# Fitting a minibinder to a gastropod glutathione transferase

How does a small helical protein grip a surface with few polar groups to pair with? This site on a gastropod glutathione transferase is mostly helical and oily, with scattered polar side chains. The chemical problem is to cover it with matching shapes while giving buried polar atoms a partner.

The target sequence is: MTNITLEDIVLPGTVSIFAALQLTRIAKKVGVMRGKFKIAFPATTGEPTFERAFRAQQNTLEFMPIFMPCLWVSGIFFHPVPSALAGVVYLYSRHRYFEGYIKSVEDRLPGFKLGVRCLMVMLFMSSCGLSTTLLRRYADIDIAQTFWQIVEKYLPSK

The 84-residue binder starts as: SAELIVALVVLALSDDEDVAEAALEALEEIAEDGDDEDFYFLLFAGWLAQQDPDIPPSRYERIYIRAFVARFSGDDDDDRRRRR

Every structure here is predicted, and every binding outcome is inferred from those models, with nothing measured. Each candidate carries mutations in the binder and is compared with the template, the best design so far.

## The central faces of binder helices 3 and 4

Binder Tyr40 lies against target Met120, Val121 and Phe124, while binder Phe68 meets target Pro82, Leu85, Ala86, Val121 and Met125. Might Y40W with F68W wreck binding?

Yes, binding is predicted to worsen sharply, and no reliable complex emerges. Tryptophan may be too bulky at one or both positions.

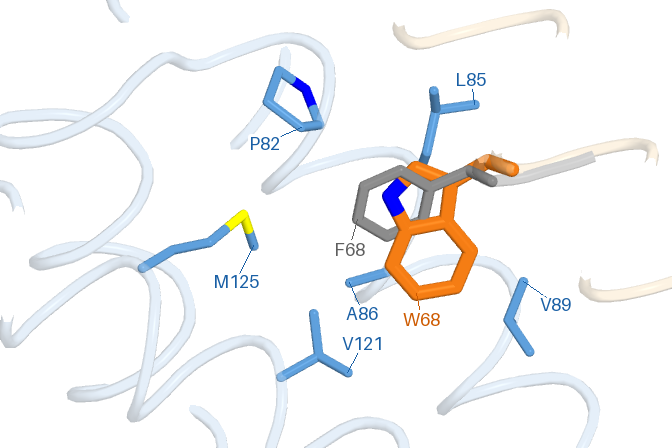
F68W beside target Pro82, Leu85, Ala86, Val121 and Met125, with the old side chain gray, the new one orange and target residues blue. In every panel, a dashed line is a polar contact in that particular model; the description keeps to bonds found in a majority of the models.

Binder Trp47 touches target Phe77, Phe78, Cys128 and Gly129 and hydrogen-bonds to Thr132. Binder Glu61 hydrogen-bonds to target His79. Does predicted binding rise after W47L and E61F?

No, it falls steeply. Leu47 reaches only Phe78 and Cys128, and Phe61 rests on target His79 and Val81 without a hydrogen bond. Leucine probably underfills the space, though either mutation could be responsible.

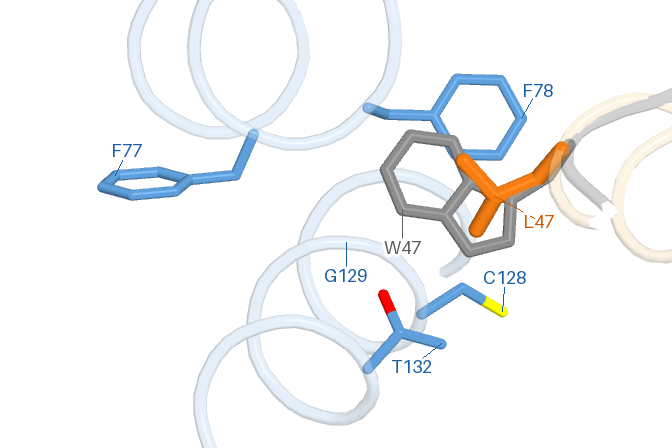
W47L among target Phe77, Phe78, Cys128, Gly129 and Thr132.

Y40Q and F68N put amides where the binder's rings cover the oily patch around target Val121. Is binding lost?

Yes, a severe decline is predicted, and the binder cannot be placed with confidence. Smaller, polar side chains would likely leave gaps and find few hydrogen-bond partners here.

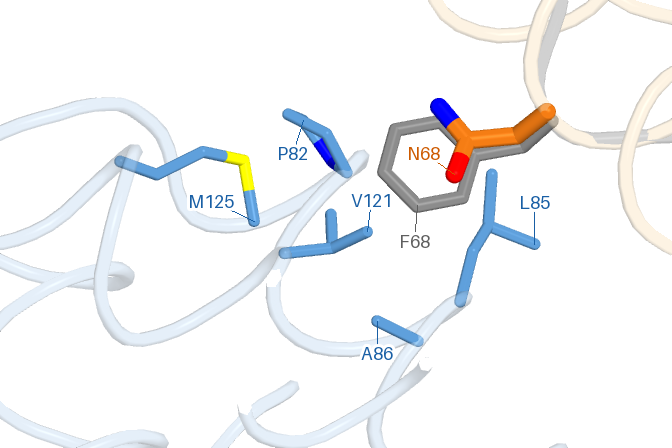
F68N with target Pro82, Leu85, Ala86, Val121 and Met125.

Binder Leu48 contacts target Ala144 and Phe147, with a backbone hydrogen bond to Trp148. Binder Gln50 touches target His79 and hydrogen-bonds to the Phe78 backbone. Do L48Y and Q50L improve recognition?

No, predicted recognition is far worse, with no dependable binding arrangement. Tyrosine may crowd its site, and leucine cannot make the glutamine's hydrogen bond.

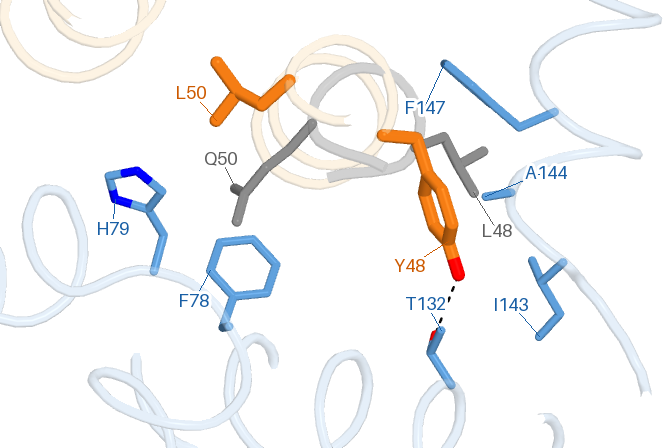
L48Y and Q50L near target Phe78, His79, Ala144 and Phe147.

## The surface between target Phe78 and Leu114

W47F replaces the binder ring spanning target Phe77, Phe78, Cys128, Gly129 and Thr132. R83H changes a loop residue with no lasting target contact. Is there cause to worry?

No, the pair should enhance binding, and this candidate becomes the template. Phe47 gives up Phe77 and the Thr132 hydrogen bond but still touches Phe78, Cys128, Gly129 and Thr132. Binder Tyr60 gains target His79, while binder Glu61 trades its hydrogen bond for contact with target Val81. His83 stays uninvolved, so a better-fitting ring is plausible, although W47F is never tested alone.

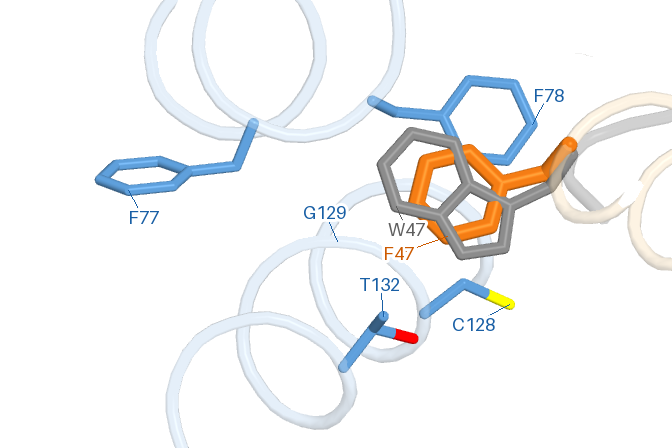
W47F with target Phe77, Phe78, Cys128, Gly129 and Thr132.

Binder Tyr40 now touches target Val121 and Phe124, and binder Phe72 covers target Val89 and Leu114. Does modelled binding rise after Y40V and F72E?

No, it falls. Val40 keeps only Phe124, Glu72 keeps only Val89, and binder Phe68 loses target Val121 and Met125. Thinner coverage and a charge against an oily surface are likely costs.

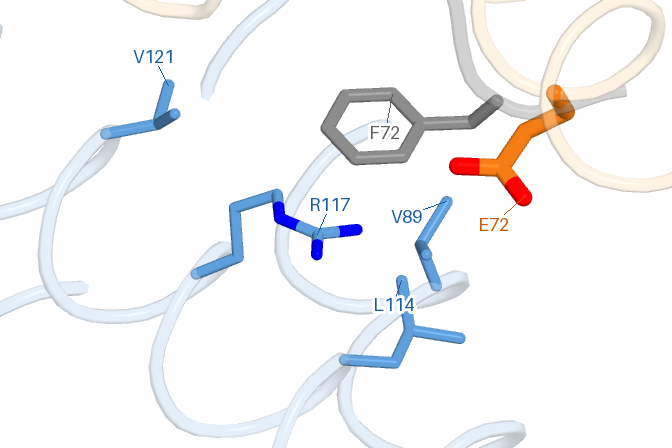
F72E near target Val89, Leu114, Arg117 and Val121.

F47Y adds a hydroxyl to the ring facing target Phe78, Cys128, Gly129 and Thr132. F68T shrinks the side chain bridging target Pro82, Leu85, Ala86, Val121 and Met125. Is binding lost?

Yes, predicted binding declines. Tyr47 gains a hydrogen bond to the target's Phe77 backbone but loses Cys128, and Thr68 touches only Leu85. The new bond probably cannot repay the lost packing.

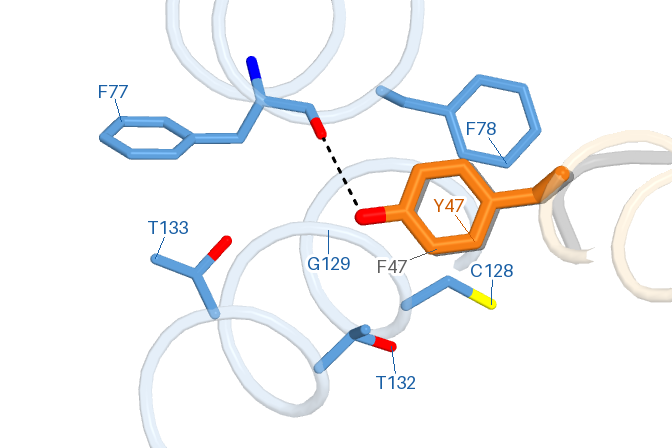
F47Y beside target Phe77, Phe78, Cys128, Gly129 and Thr132.

Binder Gln50 bonds to the target's Phe78 backbone and touches His79, while binder Ile65 meets target Val81. Do Q50V and I65W improve recognition?

No, recognition worsens in the model. Trp65 adds target Leu85, but Val50 merely grazes His79. Losing the hydrogen bond may outweigh the added surface, or tryptophan may fit awkwardly.

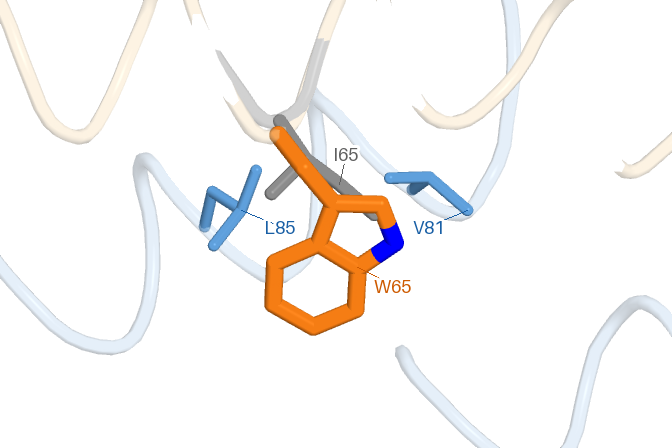
I65W with target Val81 and Leu85.

Y40G strips away the ring on target Val121 and Phe124, and Y64D replaces the one on target Phe78, His79 and Pro82. Could this damage binding?

Yes, binding is predicted to worsen. Gly40 hardly reaches Phe124, and Asp64 retains only Pro82. Both uncover nonpolar surface, and glycine may also loosen the helix.

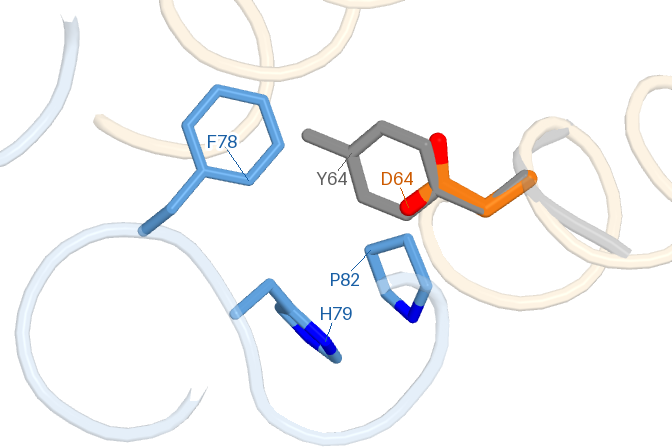
Y64D beside target Phe78, His79 and Pro82.

Binder Phe68 sits among target Pro82, Leu85, Ala86, Val121 and Met125, and binder Asp76 forms a salt bridge with target Arg96. Does predicted binding rise after F68Y and D76F?

No, it drops a long way. Tyr68 keeps the same neighbors, while Phe76 exchanges the salt bridge for contact with target Tyr92. A buried, unpaired hydroxyl, the missing charge pair, or both could explain it.

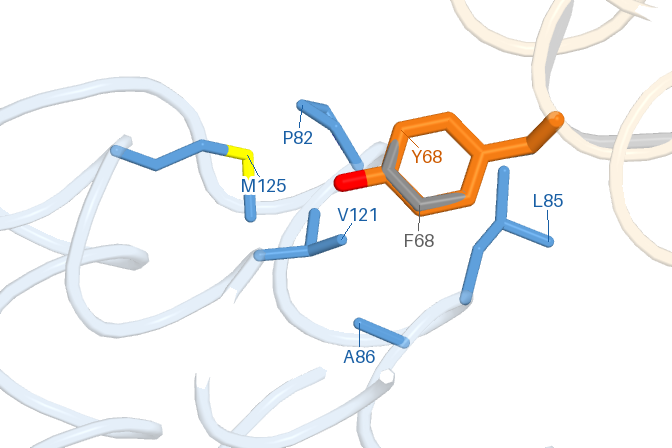
F68Y among target Pro82, Leu85, Ala86, Val121 and Met125.

## The region of target Phe124, Phe147 and Trp148

In this template, binder Leu48 touches target Ile143, Ala144 and Phe147, and binder Asp52 lies against target Trp148. Is binding lost with L48M and D52L?

No, a gain is predicted, and the template now takes both mutations. Met48 leaves Ile143 but reaches Trp148 and restores the backbone hydrogen bond to it. Leu52 also rests on Trp148. Binder Phe44 shifts from target Cys128 to Phe147, and binder Glu61 regains its hydrogen bond. Flexible methionine and uncharged leucine plausibly suit the tryptophan ring, though their contributions cannot be separated.

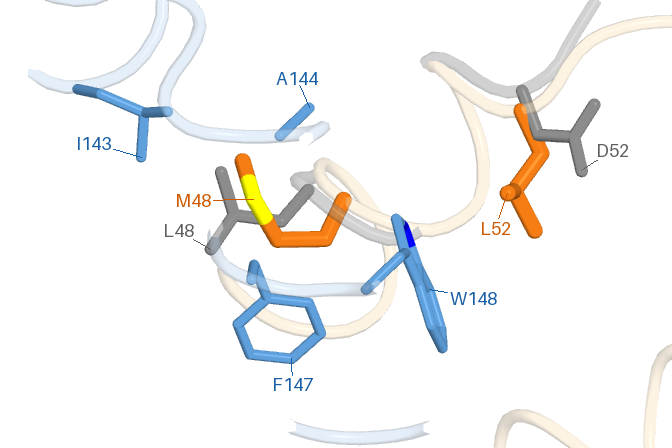
L48M and D52L with target Ile143, Ala144, Phe147 and Trp148.

Binder Phe39 contacts target Val121, while binder Ala49 only brushes target Trp148. Do F39I and A49L improve recognition?

No, computed recognition worsens. Leu49 settles against Trp148 and binder Gln51 gains a hydrogen bond to target Arg136, but Ile39 makes no stable contact. The lost ring may matter more, or position 49 may have little spare room.

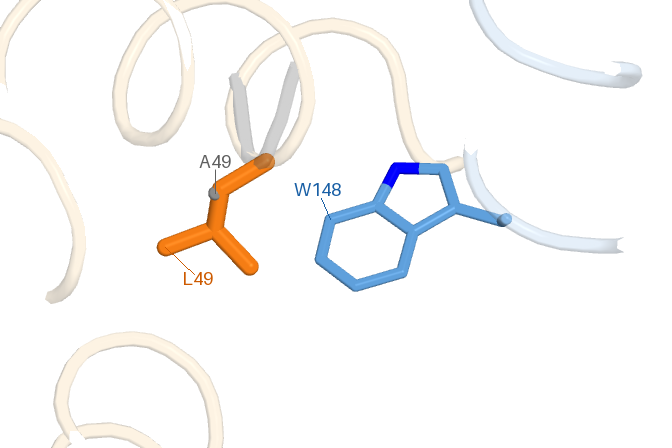
A49L next to target Trp148.

Binder Leu43 touches target Met125, and binder Arg81 has no persistent target partner. Should L43I with R81E be a concern?

No, predicted binding seems essentially unchanged, so the template stays. Ile43 adds target Phe78 and Phe124, and Glu81 remains unengaged. The extra contacts bring no evident benefit, perhaps because the side chains are so alike.

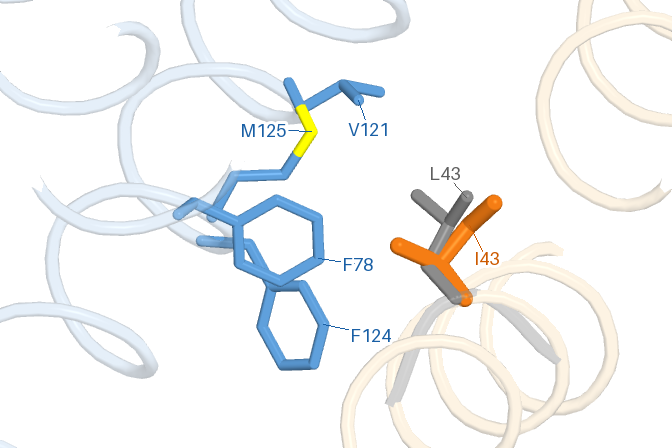
L43I among target Phe78, Val121, Phe124 and Met125.

Binder Phe44 lies between target Phe124 and Phe147, and binder Arg71 sits near the like-charged target Arg117. Does modelled binding rise after F44P and R71A?

No, it falls heavily. Ala71 removes the repulsion and scarcely contacts Arg117, but Pro44 keeps only Phe124. Proline lacks the backbone NH that a helix needs, so it probably distorts helix 3 and masks any electrostatic relief.

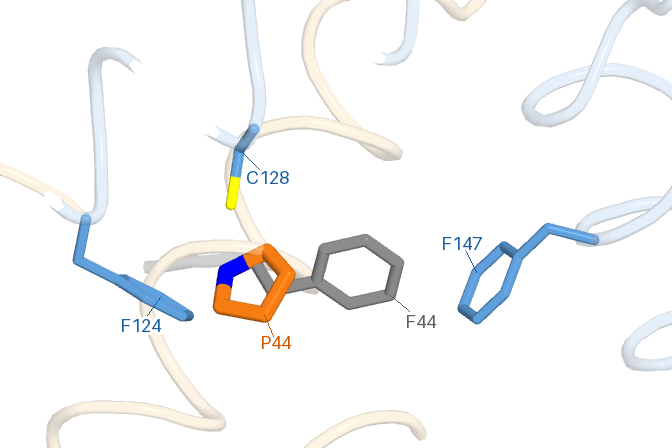
F44P near target Phe124, Cys128 and Phe147.

Binder Val6, on helix 1, meets target Phe147 and Val151. Binder Glu61 touches target Val81 and hydrogen-bonds to His79. Is binding lost with V6A and E61S?

Yes, the predicted decline is large. Ala6 only skims its neighbors, and Ser61 keeps the hydrogen bond but loses the packing against His79 and Val81. Both side chains may simply be too short.

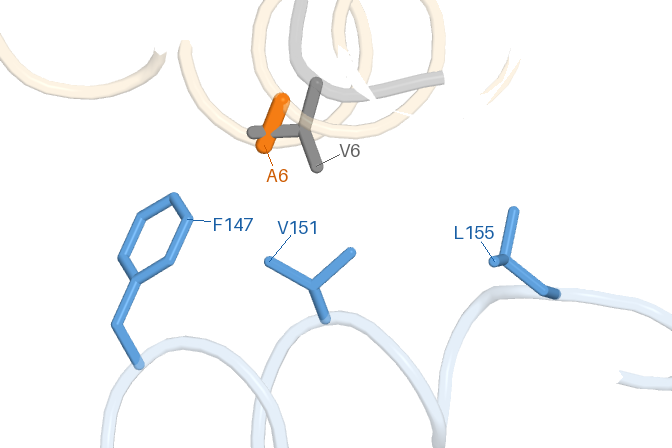
V6A with target Phe147, Val151 and Leu155.

A49M lengthens the binder residue that brushes target Trp148, and I65L reshapes the one on target Val81. Does recognition improve?

No, it is predicted to worsen. Met49 reaches target Phe147 and Trp148, but binder Val10 and Met48 lose Trp148, including the backbone hydrogen bond. Leu65 moves from Val81 to target Leu85. Added bulk at position 49 may displace better-placed neighbors.

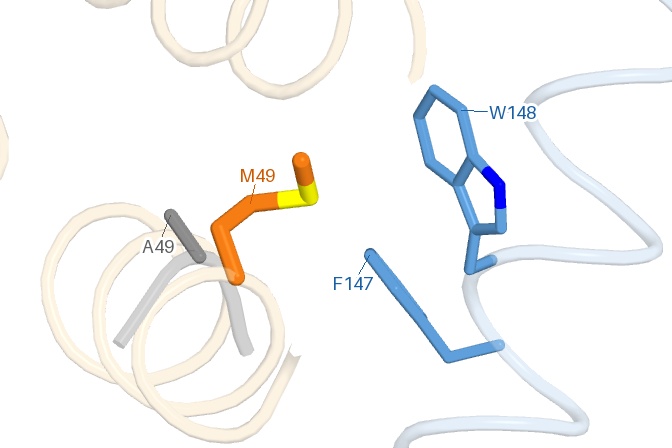
A49M beside target Phe147 and Trp148.

## The assembled interface

The best design carries W47F, L48M, D52L and R83H. It is predicted to bind far better than the starting design, with a confidently modelled interface.

Its sequence is: SAELIVALVVLALSDDEDVAEAALEALEEIAEDGDDEDFYFLLFAGFMAQQLPDIPPSRYERIYIRAFVARFSGDDDDDRRRHR

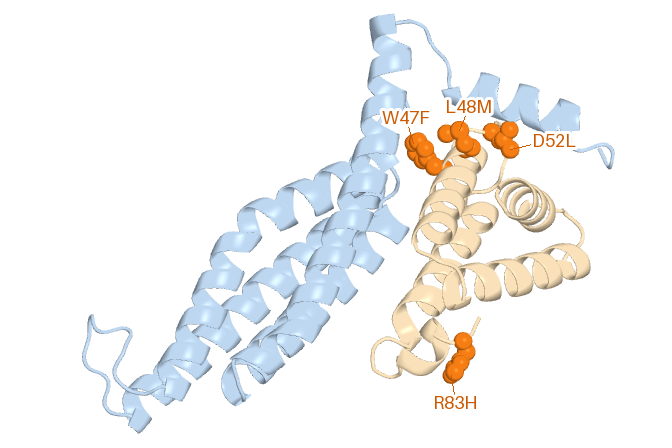
The whole final complex, with the target pale blue, the binder pale orange and side chains that differ from the start as orange spheres.

What does this target want from a binder? Mutations come in pairs, so single-position lessons remain inferences. The predictions favor a well-fitted aromatic core: binder Phe47 against target Phe78 and Gly129, Phe68 between target Leu85 and Met125, and Tyr40 and Phe44 on target Phe124, flanked by the binder's Phe39, Tyr64 and Phe72.

Around target Phe147 and Trp148, they favor aliphatic binder side chains at positions 6, 48 and 52, with a small alanine at 49. Binder position 43 accepts leucine or isoleucine, and 65 fares best as isoleucine. At the polar edges, they favor keeping binder Gln50 on the target's Phe78 backbone, Glu61 by target His79, and the binder's Asp75 and Asp76 paired with target Arg117 and Arg96.

The models argue against shrinking the core rings to small or polar residues, adding bulk or a hydroxyl at binder position 68, and putting proline in helix 3. Extra contacts alone do not promise better predicted binding.